Interviewer: Which surface does this 68-residue minibinder cover on its target, a bacterial muconolactone isomerase domain-containing protein?

The target is MLFLVISSPNPQKPSEVKDQRRKYWPWAQDKLDKGLASSFYARTGRGAVAIFDVDSNEILHSLLNEWSEIVPAKFDIYPLLDSEAIKSFLGS

The starting binder is GLPLPPNESMSDRGIRRILRTAARQARRGIRELRRKRRANGGRLSAEEERLLRELRESRAMYRAYLNS

Co-folded model of the target and the binder:
């Protein structure tokens, strides 16, 4: 299941941002290495965008809880459609 | 901004491109299911009705972002 997630971090002190950056990068790389995320992007100076590839909404929720523990943020979640799955379903 | 893993930056324009593509895919799926329903005497399976509902809901979410 593919999800586009847009992170909008809460306002924070400069010292908190430095600590979050130190923890965030290894966490994000671990999710890429495990195939739980396909990509992470910087938003132009305003947070991050990720594409997660997970088996369930429960797994996504767990990942966003982990992310929020590192970087408190508002998350906007957009399910992305698997066009091949839609075509297969409709073609049968 | 946050420190990034070794991936590219993304602008609002890039996000909009992804969501426009997703919205077009959802619209095609909705049109195909509606066409199938017309061909089947106005009927879809329970799974097809669930998919149609999900496509409509997802498209509404994409368009809410795109229209903001």

Designer: A largely hydrophobic stretch of strands, loops and helix. The binder's opening loop lies against target Trp25, Tyr41 and Val49, while its two helices cover target Tyr78, Pro79, Phe89 and Leu90. All structures and binding effects here are computed, not measured, and may be mistaken. Each trial starts from the running best, and its swaps carry forward only if they improve on it.

Interviewer: True or false: the P3Q, L4V, Y62V variant would outperform the starting binder.

Designer: False, it is predicted to underperform badly. Binder Tyr62 originally rests on target Tyr78 and Pro79 and hydrogen-bonds to the latter's backbone. Valine cannot make that side-chain bond, but with three swaps and no reliable pose, the cause is uncertain.

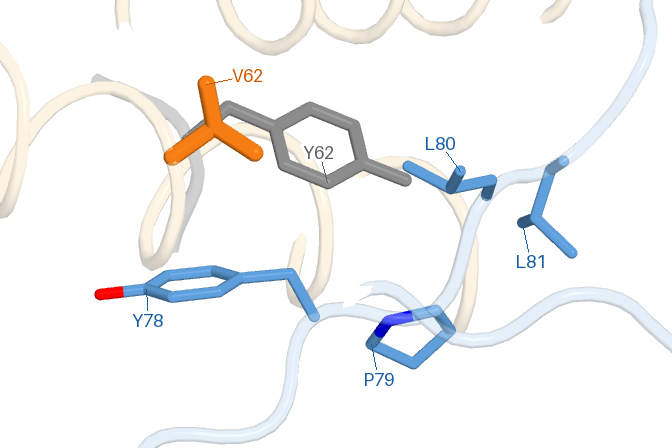
Y62V is shown near target Tyr78 and Pro79, with the old side chain gray, the new one orange and target residues blue. Each close-up shows one of several predicted models, with close polar atoms joined by dashes; the text goes by what most predictions agree on, which may be fewer bonds.

Interviewer: After I18V, L19G and Q25M, does the binder bind more or less avidly?

Designer: Far less avidly, the prediction suggests, and it cannot be placed confidently. Binder Leu19, in the first helix, sits against target Leu4 and Tyr78. Glycine removes that side chain and may also loosen the helix.

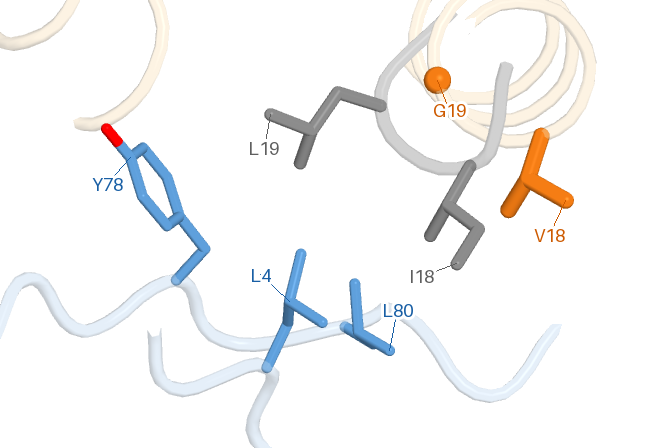
L19G and I18V are overlaid on the earlier pose, near target Leu4, Tyr78 and Leu80.

Interviewer: Do L2V, P6M and Y65Q reduce the binder's hold?

Designer: Yes, the predicted hold drops sharply, with no dependable pose. Binder Pro6 normally meets target Trp25, and binder Tyr65 meets target Ile6 and Tyr78. Losing either the rigid proline or the aromatic ring could matter.

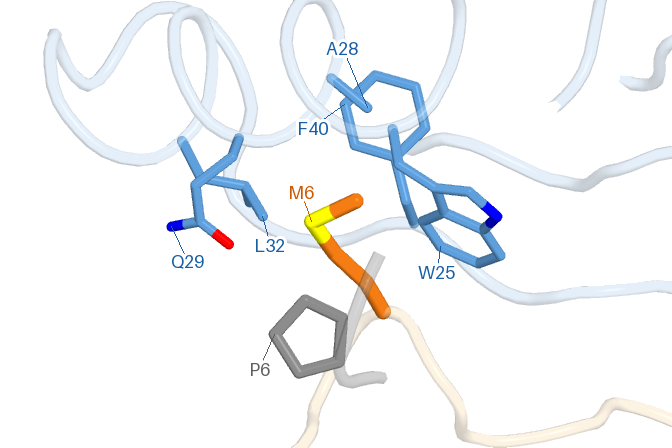
P6M is shown near target Trp25, Gln29 and Leu32.

Interviewer: After E32M and M61I, does the binder attach better?

Designer: No, it is expected to attach less well. Binder residue 32 still touches target Leu90. In the second helix, Ile61 keeps methionine's contact with target Tyr78 but loses Pro79, perhaps because it has less reach.

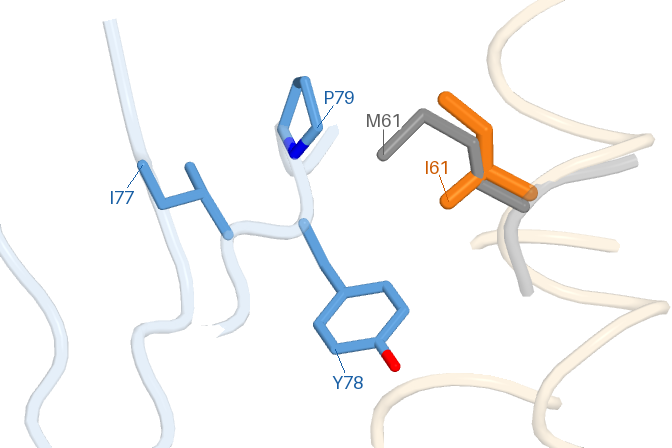
M61I is shown beside target Tyr78 and Pro79.

Interviewer: Are P5R, E32A and M61R favourable or unfavourable for binding?

Designer: Neither; the prediction looks neutral. Binder residue 5 leaves target Trp25, while binder Ala32 still meets target Leu90. Binder Arg61 loses target Pro79 but keeps Tyr78 and hydrogen-bonds to the Ile77 backbone, so gains may offset losses.

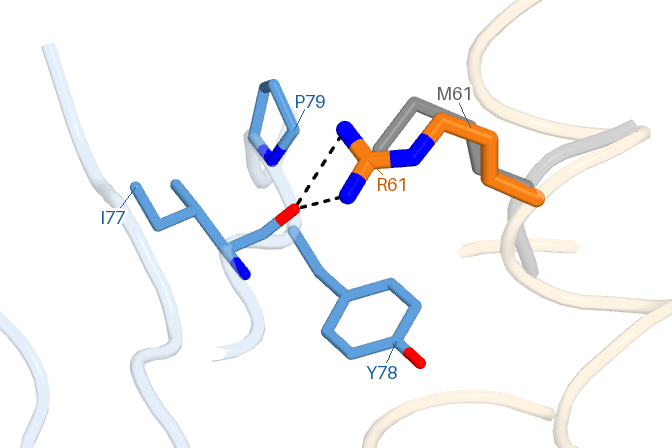
M61R is shown beside target Ile77, Tyr78 and Pro79.

Interviewer: True or false: the L4P, I18V variant would outperform the running best.

Designer: False, it is predicted to underperform. Binder residue 4 grazes target Trp25 either way, and the shorter Val18 loses a faint touch on target Leu80. Such small contact changes don't explain the drop.

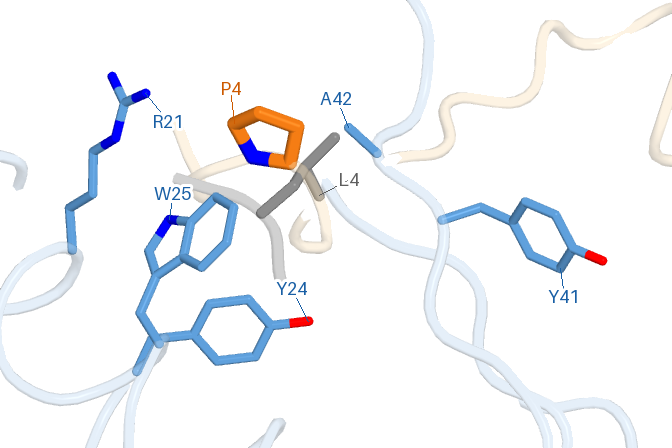
L4P is shown near target Tyr24, Trp25 and Tyr41.

Interviewer: After S9W and A22W, is binding more or less avid?

Designer: Less avid, as modelled, despite added contact. Both small residues only brush the target, whereas binder Trp9 presses on target Ala42, Arg43 and Thr44, and binder Trp22 on target Leu2, Leu80, Leu81 and Asp82. Accommodating the bulky rings may cost more than they return.

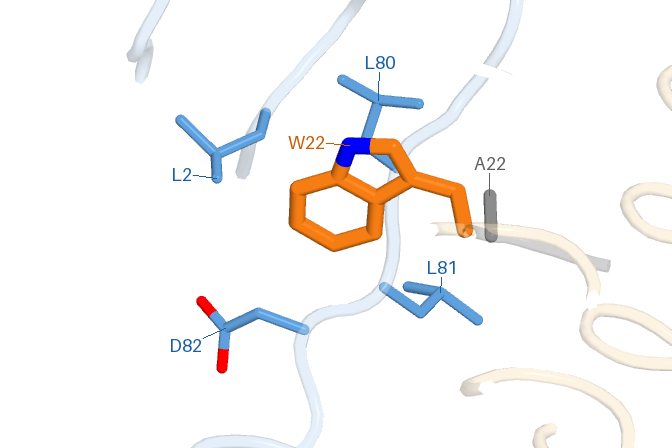
A22W is shown among target Leu2, Leu80, Leu81 and Asp82.

Interviewer: Do E47R and Y62D weaken the hold?

Designer: No, the predicted hold is about the same. Binder residue 47 stays on target Phe89, but binder Asp62 loses target Pro79 and only skims Tyr78. The pose shifts, and among the contacts traded, binder Ser9 gains target Ala42 and binder Ile18 gains target Leu4, which may compensate.

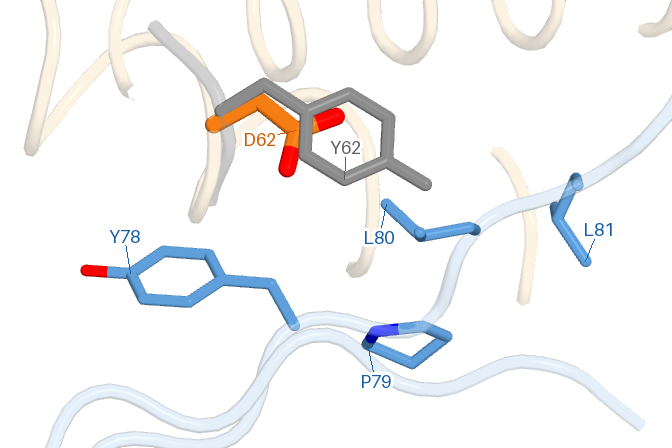
Y62D is shown near target Tyr78 and Pro79.

Interviewer: With N7Y, L19Y and E32V, does the binder attach better?

Designer: No, far less well in the prediction, with no trustworthy pose. Tyrosine may be too large for binder Leu19's place against target Leu4 and Tyr78, though the other swaps could contribute.

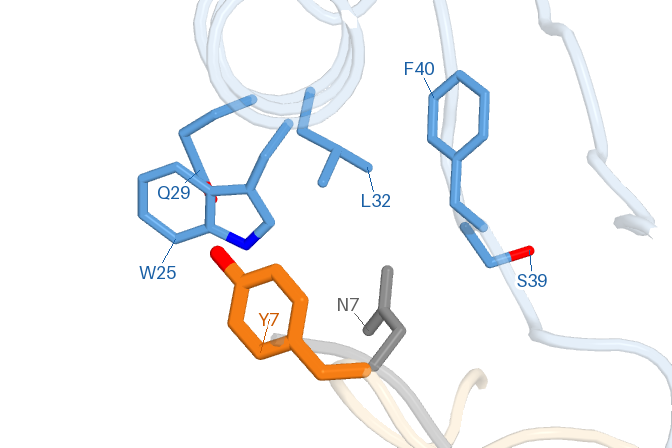
N7Y is overlaid on the earlier pose, near target Trp25 and Phe40.

Interviewer: State whether N7G with Y62W is favourable or unfavourable.

Designer: Strongly unfavourable, as computed, and the binder's placement is uncertain. Binder Asn7 has no steady contact to lose, though glycine could slacken the loop. Tryptophan may fit poorly where binder Tyr62 meets target Tyr78 and Pro79.

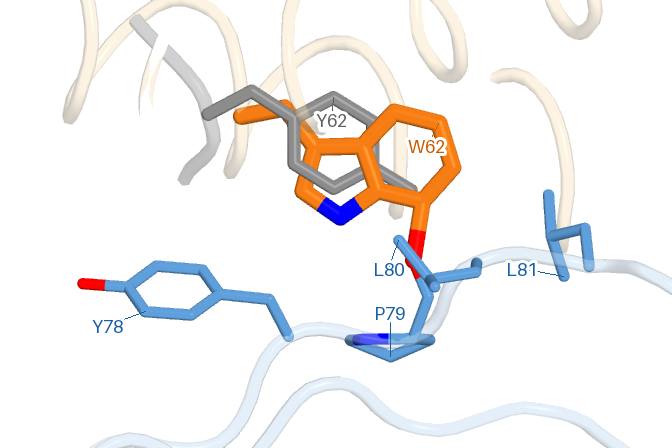
Y62W is shown near target Tyr78 and Pro79.

Interviewer: True or false: the P5M, E8Y, E32I variant would outperform the running best.

Designer: False, the two are predicted to tie. Binder Met5 extends from target Trp25 to Ala28, Leu32 and Phe40, while binder residues 8 and 32 keep target Tyr41 and Leu90, respectively. The broader hydrophobic contact brings no evident net gain.

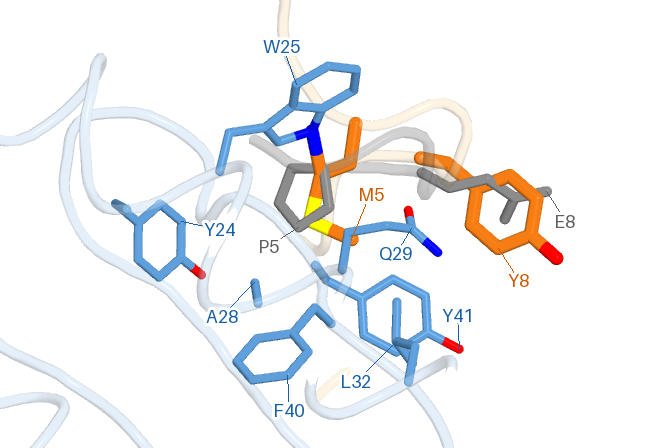
P5M and E8Y are shown near target Trp25, Phe40 and Tyr41.

Interviewer: After P3I and M10Y, does it bind more or less avidly?

Designer: Much less avidly, by prediction, and no convincing pose emerges. Binder Pro3 has no steady partner, but Met10 nestles against target Tyr41 and Val49, its backbone hydrogen-bonding to those of Ala42 and Thr44. A large, stiff ring may disrupt that pairing.

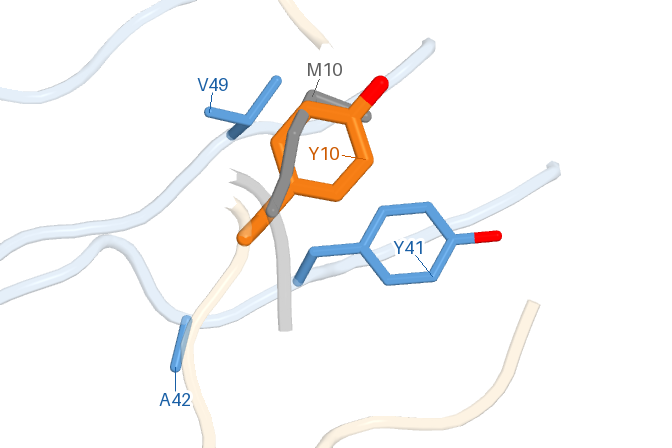
M10Y is shown beside target Tyr41, Ala42 and Val49.

Interviewer: Do E32M and L33M reduce the hold?

Designer: Yes, the modelled hold is reduced. Both first-helix positions lose target Leu90, and binder Tyr65 loses target Ile6. Methionine is hydrophobic, but its flexibility may make for a poorer fit here.

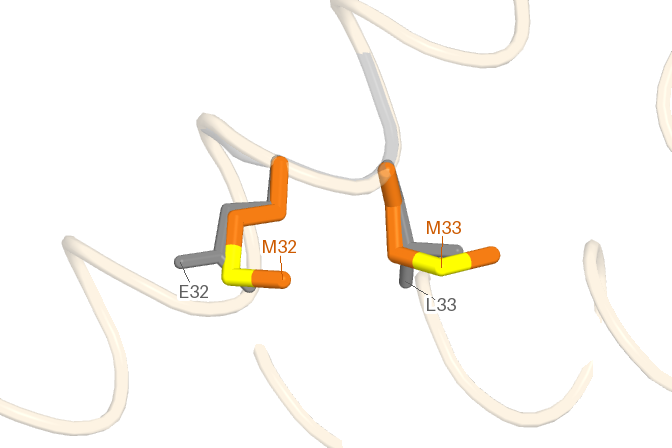
E32M and L33M are shown with the old binder overlaid on the new pose and no target residue close enough to draw.

Interviewer: After S9R and M10I, does the binder attach better?

Designer: Yes, it is predicted to attach better, and this becomes the running best. Binder residue 9 still only grazes the target. Ile10 keeps methionine's contacts and backbone bonds and adds target Arg43, although binder Ile15 loses target Ile6. Beta-branched isoleucine favours an extended backbone, which may suit this pairing, but neither swap is tested alone.

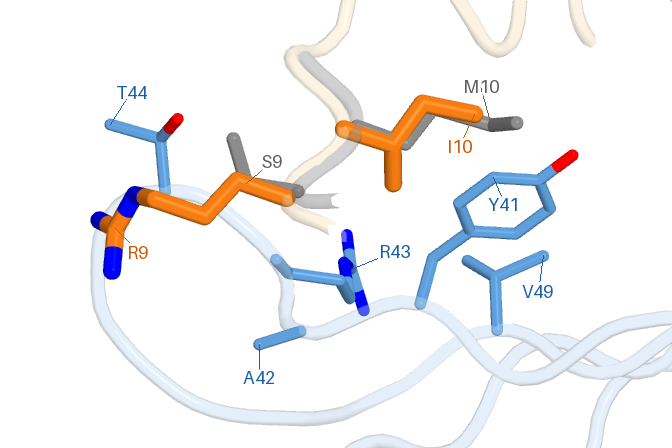
M10I and S9R are shown near target Tyr41, Arg43 and Val49.

Interviewer: Are N7G and Q25E favourable or unfavourable?

Designer: Neither; they look neutral in the prediction. Binder Gly7 now brushes target Phe40, and binder residue 25 brushes target Ser83 as well as Leu81. Both remain peripheral, which may be why little changes.

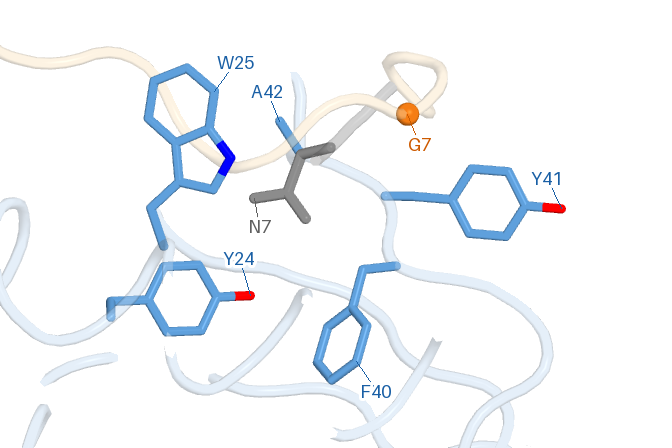
N7G is shown near target Trp25, Phe40 and Ala42.

Interviewer: True or false: the N7G, R13E, G29F variant would outperform the running best.

Designer: True, it is expected to, and all three swaps carry forward. Where binder Gly29 scarcely reaches target Ile86, Phe29 lies across Ser83, Ile86 and Lys87 of the target helix, plausibly filling a gap. Binder Gly7 touches only lightly, and residue 13 has no steady contact either way. Binder Asp12 also gains a salt bridge with target Arg43, and binder Leu51 reaches target Ile86, so the credit may be shared.

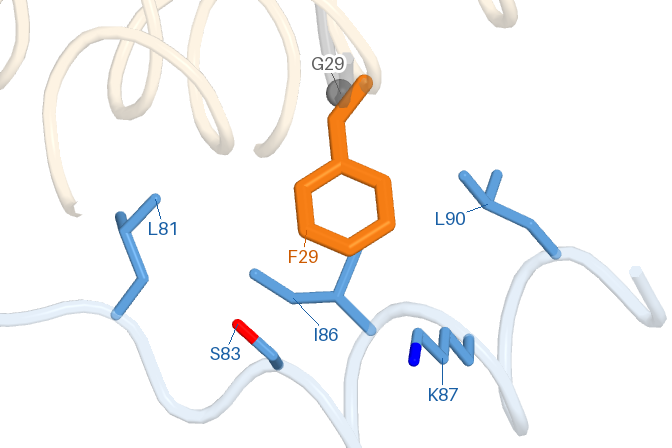
G29F is shown beside target Ser83, Ile86 and Lys87.

Interviewer: After P6S and E8D, is binding more or less avid?

Designer: More avid, the prediction suggests, making this the running best. Binder Ser6 gives up proline's contacts with target Trp25, Gln29 and Leu32, while binder residue 8 keeps its backbone bond to target Ala42. The loop seems to resettle: binder Leu2, Leu4 and Pro5 gain target Leu80, Ile51 and Tyr41, respectively. That packing may outweigh the losses, which include binder Leu19's contact with target Leu4.

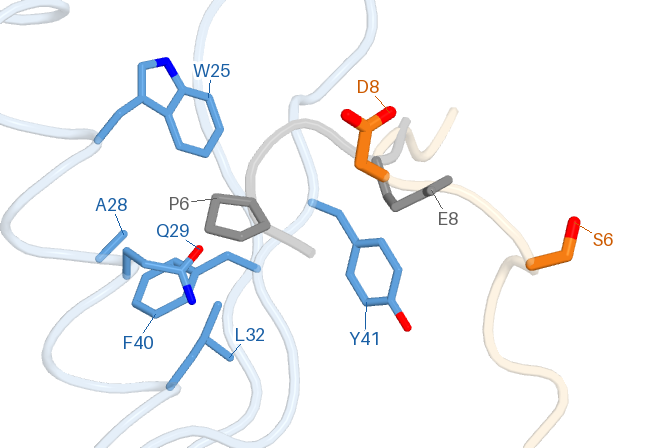
E8D and P6S are shown near target Trp25, Leu32 and Tyr41.

Interviewer: Do P5T and I10Y reduce the hold?

Designer: Yes, the predicted hold is greatly reduced. Binder Tyr10 keeps only target Tyr41, losing Arg43, Val49 and the backbone bonds to Ala42 and Thr44. Binder Thr5, Leu2, Leu4 and Asp8 lose their partners too. Tyrosine again seems to disturb the loop, though P5T may contribute.

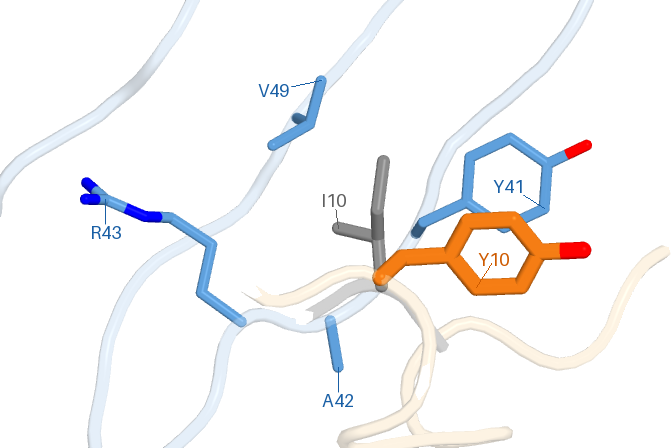
I10Y is shown near target Tyr41, Arg43 and Val49.

Interviewer: Which design is best overall?

Designer: The one carrying P6S, N7G, E8D, S9R, M10I, R13E and G29F. It is predicted to bind far better than the start, with a confidently modelled interface.

Its sequence is GLPLPSGDRISDEGIRRILRTAARQARRFIRELRRKRRANGGRLSAEEERLLRELRESRAMYRAYLNS

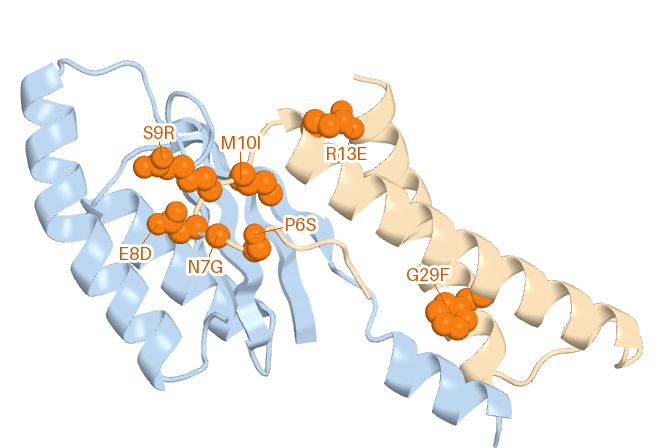
The final complex is shown with the target pale blue, the binder pale orange and side chains that differ from the start as orange spheres.

Interviewer: What does this target want from a binder?

Designer: The predictions favour a loop that pairs backbones with target Ala42 and Thr44. They favour an aliphatic side chain like binder Ile10 against target Tyr41, Arg43 and Val49, supported by the binder's hydrophobic Leu2, Leu4 and Pro5, with acidic Asp12 facing target Arg43.

Over the target helix bearing Ile86, Phe89 and Leu90, the favoured binder places aromatic Phe29 and aliphatic Leu33 and Leu51. Its Leu19, Met61, Tyr62 and Tyr65 give target Tyr78 hydrophobic cover, although aspartate at 62 is tolerated alongside E47R in a shifted pose.

Because the swaps come in groups, the warnings are tentative. The predictions disfavour binders with tyrosine at 10, glycine or tyrosine at 19, valine or tryptophan at 62, or methionines at 32 and 33. They also favour fit over bulk: tryptophans at 9 and 22 touch more of the target, yet predicted binding falls.